# Antibody variants against a Streptomyces barstar-domain protein

The binder covered a surface of strands, helices and a connecting loop, formed largely by the C-terminal stretch of a barstar (barnase inhibitor) domain-containing protein from Streptomyces. Much of this surface was hydrophobic, with glutamate and arginine side chains among the nonpolar ones. The binder was an antibody Fv, numbered here sequentially along each chain. Nothing was measured in a laboratory: every structure was computed, and every effect was judged from those predictions.

Target sequence: MTDIVIDLDGVTDKAGLMDRFAEGLRLPDWFGRNWDALTDVLRDQEERRIVVRDWRPYAKARPDEWEIALEIFEEARVPVLLAL

Starting design: VH: EVQLVQSGAEVKKPGSSVKVSCKASGGTFSKSTISWVRQAPGQGLEWMGVIVPLWDLKNYAQKFQGRVTITADESTSTAYMELSSLRSEDTAVYYCARILGVNFSGSSEIYWGQGTLVTVSS VL: NFMLTQPHSVSESPGKTVTISCTRSSGSIDIDFVQWYQQRPGSAPTTVIYDDDKRASGVPDRFSGSIDSSSNSASLTISGLKTEDEADYYCQSIEVFNLAWVFGGGTKLTVL

Modelled complex:
Amino acid sequence: MTDIVIDLDGVTDKAGLMDRFAEGLRLPDWFGRNWDALTDVLRDQEERRIVVRDWRPYAKARPDEWEIALEIFEEARVPVLLAL
Amino acid sequence: EVQLVQSGAEVKKPGSSVKVSCKASGGTFSKSTISWVRQAPGQGLEWMGVIVPLWDLKNYAQKFQGRVTITADESTSTAYMELSSLRSEDTAVYYCARILGVNFSGSSEIYWGQGTLVTVSS
Amino acid sequence: NFMLTQPHSVSESPGKTVTISCTRSSGSIDIDFVQWYQQRPGSAPTTVIYDDDKRASGVPDRFSGSIDSSSNSASLTISGLKTEDEADYYCQSIEVFNLAWVFGGGTKLTVL
Repeated sequence: MTDIVIDLDGVTDKAGLMDRFAEGLRLPDWFGRNWDALTDVLRDQEERRIVVRDWRPYAKARPDEWEIALEIFEEARVPVLLAL
Repeated sequence: EVQLVQSGAEVKKPGSSVKVSCKASGGTFSKSTISWVRQAPGQGLEWMGVIVPLWDLKNYAQKFQGRVTITADESTSTAYMELSSLRSEDTAVYYCARILGVNFSGSSEIYWGQGTLVTVSS
Repeated sequence: NFMLTQPHSVSESPGKTVTISCTRSSGSIDIDFVQWYQQRPGSAPTTVIYDDDKRASGVPDRFSGSIDSSSNSASLTISGLKTEDEADYYCQSIEVFNLAWVFGGGTKLTVL
């Protein structure tokens, strides 16, 4: 099991969040960069653990979207854990 | 209403095993983080291990690795802690503690079971 | 891994303010949330503060939690101290990568 770290340092909008996930998970350039696409990607993950860190700025800037993200993380096939 | 109800007190002989149950109500059981914590007489709180039922994600404190097994049964919303090769030093009150959520940061408050006294004596 | 260090005991008079410290031995206090628990003799612990500074349900607002990055510590502050506040208090954090709960050694609060 491999730990993948998604660092949201400095990220305060959806585009930035999607960029960090695309980079960290090495997603192809046709990744849809929306919540539905992220859901599908996280449901397809195997044999890894994802750690999302430095998320407080995003949560503060976009609290409603952060709630959506948290729900998506809870539906992932693999653990998606939050770290400060 | 979130509630954790643990099994009753037990008296055990050295070398035996004990299995303590923790039945959870409220919230979604699988989307919980459930830890086991013990407290020897007059001592502080000592973490034993954790389970996240959703992912069957487990970890044990090094001190208990090899002697402790933590499991969960979603059909009964019950977590279990089994400690083997009991010694007199294992005499303690055993608690389950629950976070409503799978994320250890930004979670809700932590709820505690009532405790289960396990006495190990010859 | 890290340890959380608390004073063994603190005391203060009714109506006054007490602060209980919780110092982290390695890594920044800022990287993992700190919880505080109250435990009365013969009872299970109950949560007072979670996520550094959030009060648990039913906890009076005279209880507050804070973080001091410069001393690498967390604090539980109880103002307007009452005799029923006499209890043991534990700080705790969760180390995310190991999923490990770390407890402080506990502090006995005496209200005289």

In the starting model, CDR-H3 lay against target W55, E74, L81 and L82, while CDR-H2 covered the target loop from A76 to P79. Heavy-chain K31 formed a salt bridge with target E74. The light chain met target V5, R49, V51 and the terminal residues L81 to L84. Each trial was made on, and compared with, the best design so far, called the template.

## CDR-H3, CDR-H2 and the CDR-L1 edge

In trial 1, heavy-chain N103F ranked worse than the starting design. The asparagine, in CDR-H3, had rested against target L82. Phenylalanine offered a larger nonpolar surface, but the variant could not be placed reliably on the target, so no new contacts explained the result.

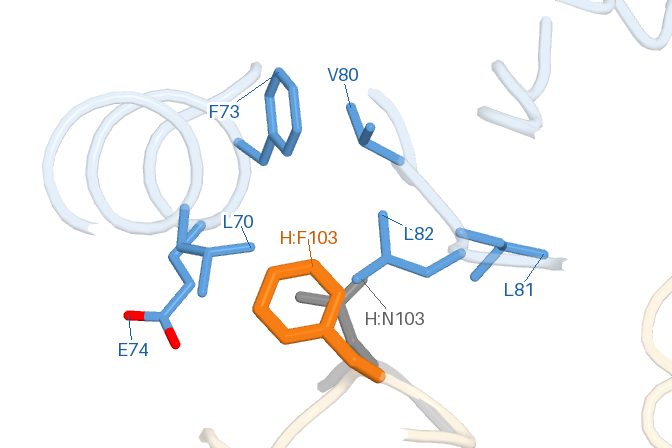
Heavy-chain N103F is shown with the old side chain in gray, the new one in orange, and target L70, F73, E74, V80, L81 and L82 in blue. Here and below, any dashes link polar atoms that lie close in one sampled model; the description keeps to bonds found in a majority of the models.

Trial 2 tested light-chain D30Y, and predicted affinity decreased sharply. This CDR-L1 aspartate had only grazed target L84, and the tyrosine variant had no dependable binding geometry. So slight a contact did not account for the loss, although the missing charge or the added bulk may have mattered.

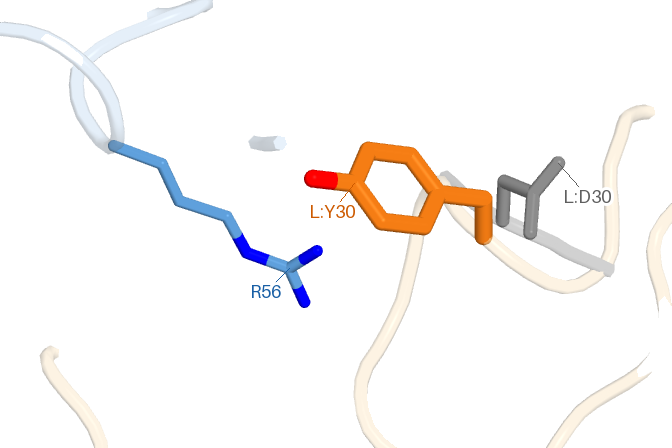
Light-chain D30Y is overlaid on the template's pose beside target R56.

Trial 3 combined heavy-chain W55F and N103F, with a strongly negative predicted effect. The CDR-H2 tryptophan had hydrogen-bonded to the backbone of target A76 and lain against V78 and P79, while the asparagine had met target L82. The model gave no trustworthy complex. Phenylalanine is smaller than tryptophan and lacks its hydrogen-bond donor, which may explain why the pair fared worse than N103F alone.

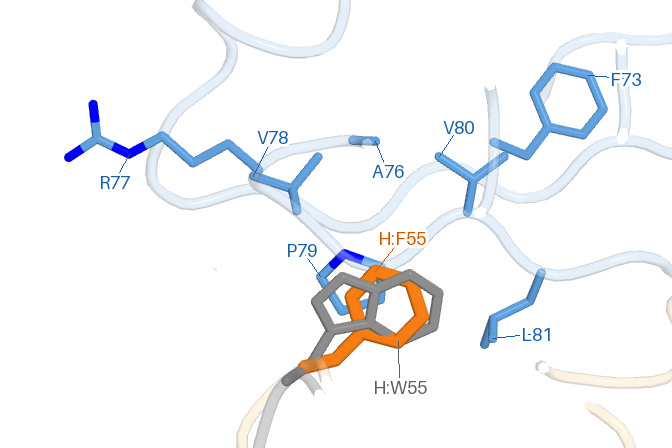
Heavy-chain W55F is overlaid on the template's pose with target F73 and A76 through L81.

The change in trial 4, heavy-chain L54I, ranked far worse. The leucine, also in CDR-H2, had made only marginal contact with target E74, and the variant's placement was uncertain. Isoleucine has the same size but branches nearer the backbone, so an effect on loop shape was one possible cause.

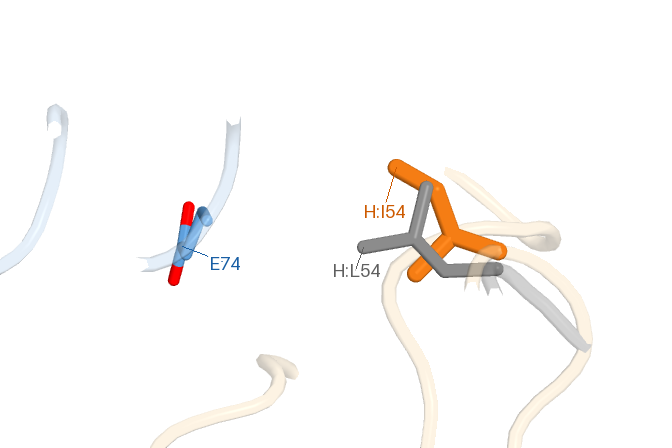
Heavy-chain L54I is superimposed on the template's pose next to target E74.

## The light chain at the target's strands and C-terminus

Light-chain I31D, in trial 5, increased predicted affinity. The CDR-L1 isoleucine had brushed target L84, and the aspartate lightly touched both L84 and R53. Elsewhere, heavy-chain L54 settled against target E74, and heavy-chain S105 lost its hydrogen bond to the backbone of target L82. An acidic side chain plausibly suited the nearby arginine better than a hydrophobic one, although no salt bridge was seen. This variant became the template.

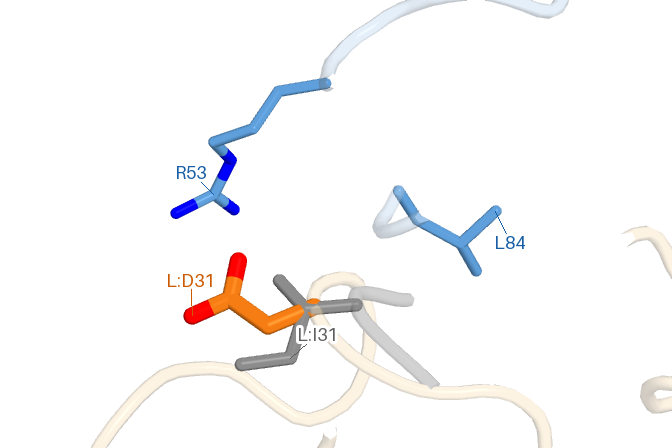
Light-chain I31D is shown with target R53 and L84.

In trial 6, light-chain F33D caused a large decrease in predicted affinity. In the template, this CDR-L1 ring had lain against target R56 and L84; with aspartate, no reliable arrangement emerged. A nearby arginine was evidently not enough to favor an acid here, probably because the position depended on the ring's broad packing surface.

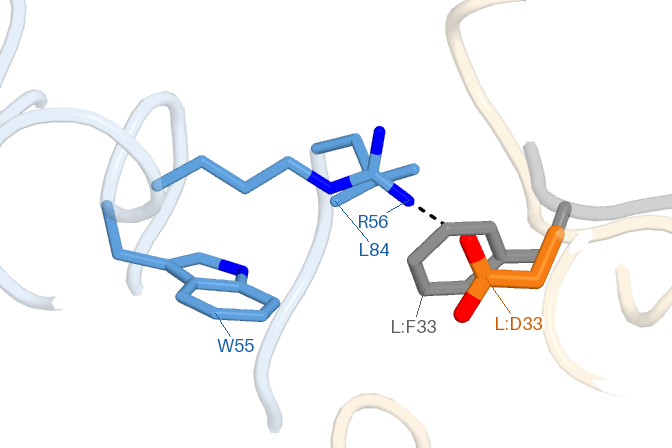
Light-chain F33D appears alongside target W55, R56 and L84.

Trial 7 introduced light-chain F97R, which ranked far worse. The CDR-L3 phenylalanine had covered target V5 and V51, and its backbone had hydrogen-bonded to target R49. The arginine variant could not be docked with confidence. A positive charge was probably a poor match for a valine patch bordered by another arginine.

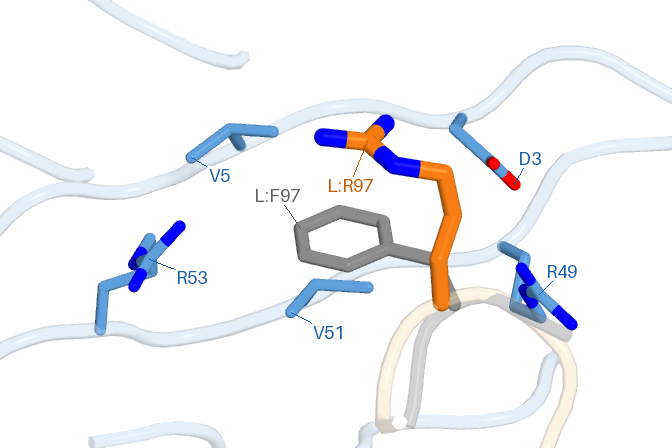
Light-chain F97R is overlaid on the template's pose with target D3, V5, R49, V51 and R53.

## The CDR3 loops around target L81 and L82

Heavy-chain N103L left predicted affinity about the same in trial 8, and the template was retained. Whereas asparagine had packed only against target L82, leucine also reached L70, F73 and E74 on the helix and formed a backbone-to-backbone hydrogen bond with L82. Heavy-chain L54, however, lost its packing against target E74, which may have offset the added contacts.

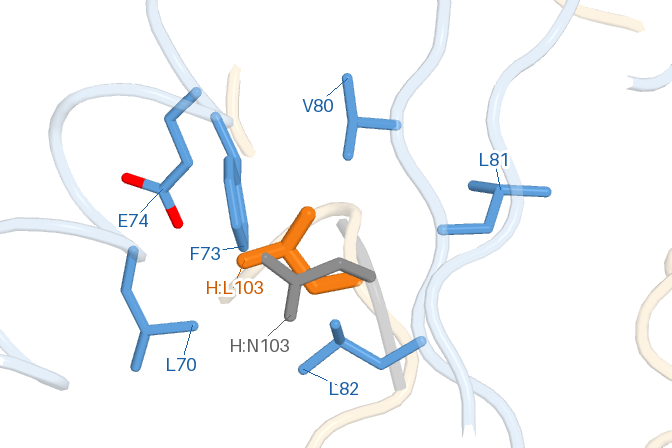
Heavy-chain N103L is shown among target L70, F73, E74, V80, L81 and L82.

Trial 9 paired heavy-chain F104V with light-chain L99Y, and the predicted effect was strongly negative. Both original residues had made only light contact in the template, the CDR-H3 phenylalanine with target W55 and L82, and the CDR-L3 leucine with target R49 and L81. The variant had no well-defined position on the target, and the loss could not be assigned to either the smaller valine or the larger tyrosine.

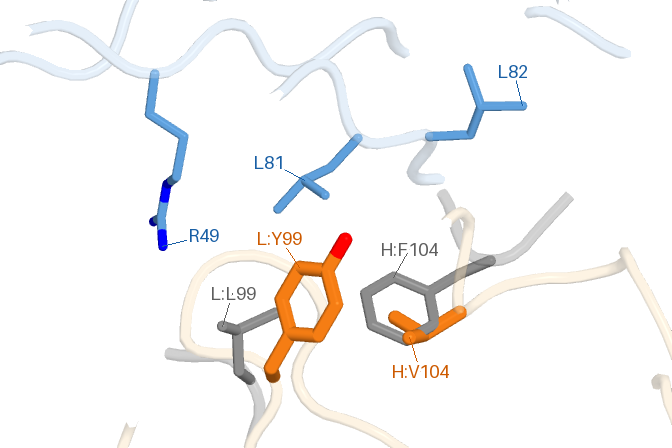
Light-chain L99Y and heavy-chain F104V are overlaid on the template's pose with target R49, L81 and L82.

Trial 10 applied heavy-chain N103F to the template carrying light-chain D31, and predicted affinity increased. The ring kept the asparagine's contact with target L82 and extended to L70, F73 and E74, while its backbone hydrogen-bonded to that of L82. Leucine had reached the same residues without benefit, suggesting that the aromatic ring filled the site more closely. The same change had ranked worse in trial 1, before light-chain I31D, so its value depended on the background in a way the contacts did not explain. It was carried forward.

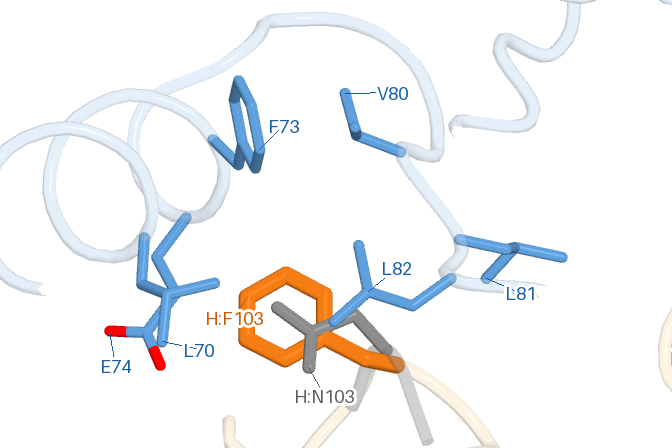
Heavy-chain N103F is drawn with target L70, F73, E74, V80, L81 and L82.

With heavy-chain F103W, trial 11 ranked worse. Tryptophan merely skimmed target L81 and L82, giving up the phenylalanine's helix contacts and backbone hydrogen bond. The larger ring system was probably unable to occupy the same space.

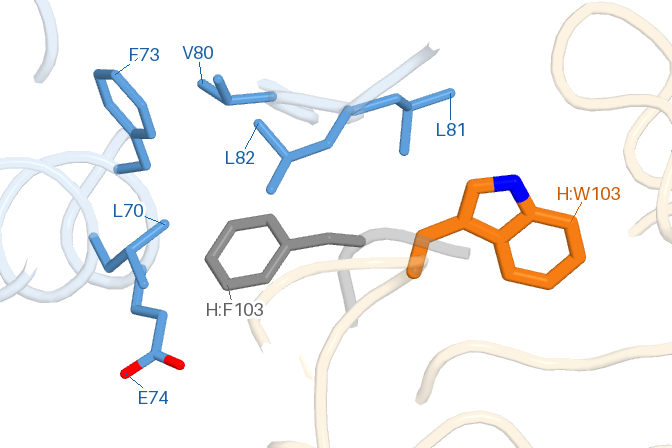
Heavy-chain F103W appears with target L70, F73, E74, V80, L81 and L82.

## The target's helix and loop, and the light-chain rim

In trial 12, heavy-chain W55V and V102K together decreased predicted affinity greatly. The tryptophan had hydrogen-bonded to the backbone of target A76 and V78 and rested on V78, P79 and V80. The CDR-H3 valine had been in slight contact with target E74, V80 and L81. No credible complex was obtained. Losing the tryptophan's interactions was a plausible cause, but its share could not be separated from that of the lysine.

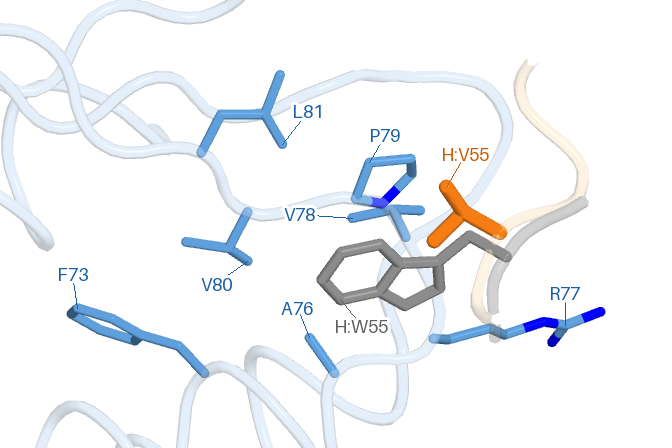
Heavy-chain W55V is superimposed on the template's pose with target F73 and A76 through L81.

Trial 13 joined heavy-chain F103P to light-chain D30E, and the predicted effect was negative. Proline kept only a faint contact with target L82, losing the helix packing and the backbone hydrogen bond. The glutamate, like the aspartate, grazed target L84, and it also brushed R56. Heavy-chain V102 gained packing against target E74 and L82 and a backbone hydrogen bond to E74, but these did not compensate. Proline, lacking both an aromatic ring and a backbone NH, was the likelier cause, though neither change was tested alone.

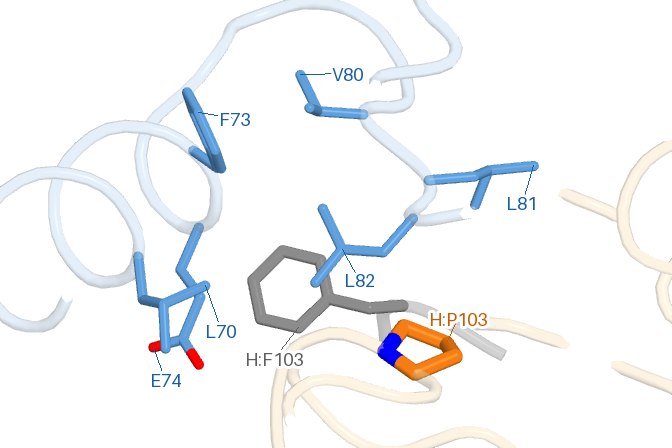
Heavy-chain F103P is shown with target L70, F73, E74, V80, L81 and L82.

Heavy-chain V102W ranked far worse in trial 14. The valine had only lightly touched target E74, V80 and L81, yet the tryptophan variant could not be placed reliably. Light contact apparently did not mean spare room, and a large side chain may have disturbed the seating of CDR-H3.

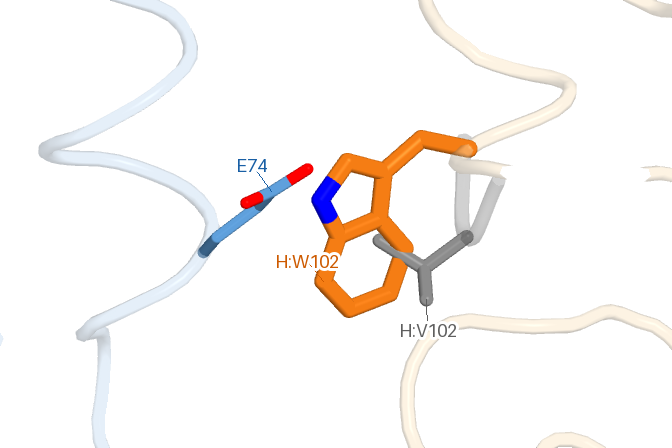
Heavy-chain V102W is overlaid on the template's pose beside target E74.

Trial 15 combined light-chain D30E and E95D, with a positive predicted effect, and both were kept. Light-chain position 30 grazed target L84 before and after, while position 95, in CDR-L3, had no consistent target contact in either form. Both changes preserved the negative charge and altered side-chain length. The contacts did not explain the gain, and neither change could be credited separately.

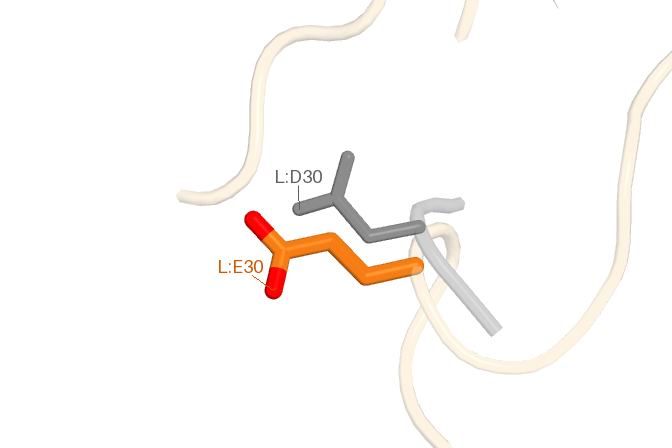
Light-chain D30E is shown alone, with no target residue close enough to be drawn.

## The whole interface

The design from trial 15 was the best overall. It carried heavy-chain N103F and light-chain D30E, I31D and E95D, ranked far better than the start, and had a confidently predicted interface.

Final design: VH: EVQLVQSGAEVKKPGSSVKVSCKASGGTFSKSTISWVRQAPGQGLEWMGVIVPLWDLKNYAQKFQGRVTITADESTSTAYMELSSLRSEDTAVYYCARILGVFFSGSSEIYWGQGTLVTVSS VL: NFMLTQPHSVSESPGKTVTISCTRSSGSIEDDFVQWYQQRPGSAPTTVIYDDDKRASGVPDRFSGSIDSSSNSASLTISGLKTEDEADYYCQSIDVFNLAWVFGGGTKLTVL

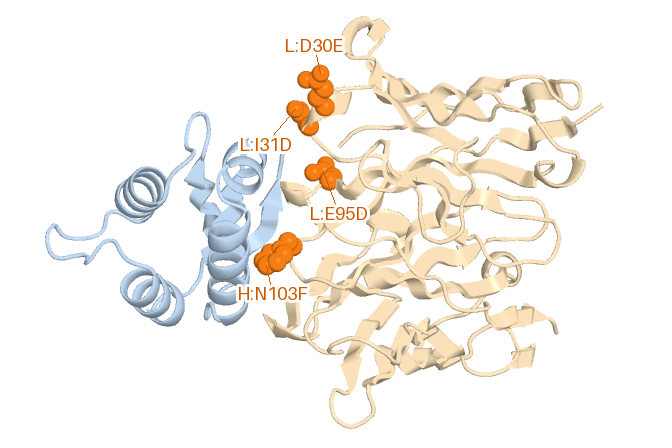
The final complex is shown with the target in pale blue, the binder in pale orange, and the side chains that differ from the start as orange spheres.

The predictions favored aromatic side chains of the appropriate size on the target's nonpolar patches. With light-chain D31 present, phenylalanine was the best residue tried at heavy-chain 103, spanning target L70, F73, E74 and L82. Heavy-chain W55 supplied packing and hydrogen bonds along target A76 to V80, light-chain F97 covered target V5 and V51, and light-chain F33 met target L84. The heavy-chain K31 salt bridge and the packing of heavy-chain L57 and light-chain V96 were also part of the interface but were never varied. At the CDR-L1 edge, near target R53 and R56, the predictions favored acidic residues at light-chain 30 and 31.

They disfavored the charged replacements tried for light-chain F33 and F97, tyrosine at light-chain 30, isoleucine at heavy-chain 54, and tryptophan at heavy-chain 102 or 103. Smaller residues at heavy-chain 55, lysine at heavy-chain 102, proline at heavy-chain 103, and heavy-chain F104V with light-chain L99Y also appeared best avoided, although that evidence came only from paired changes.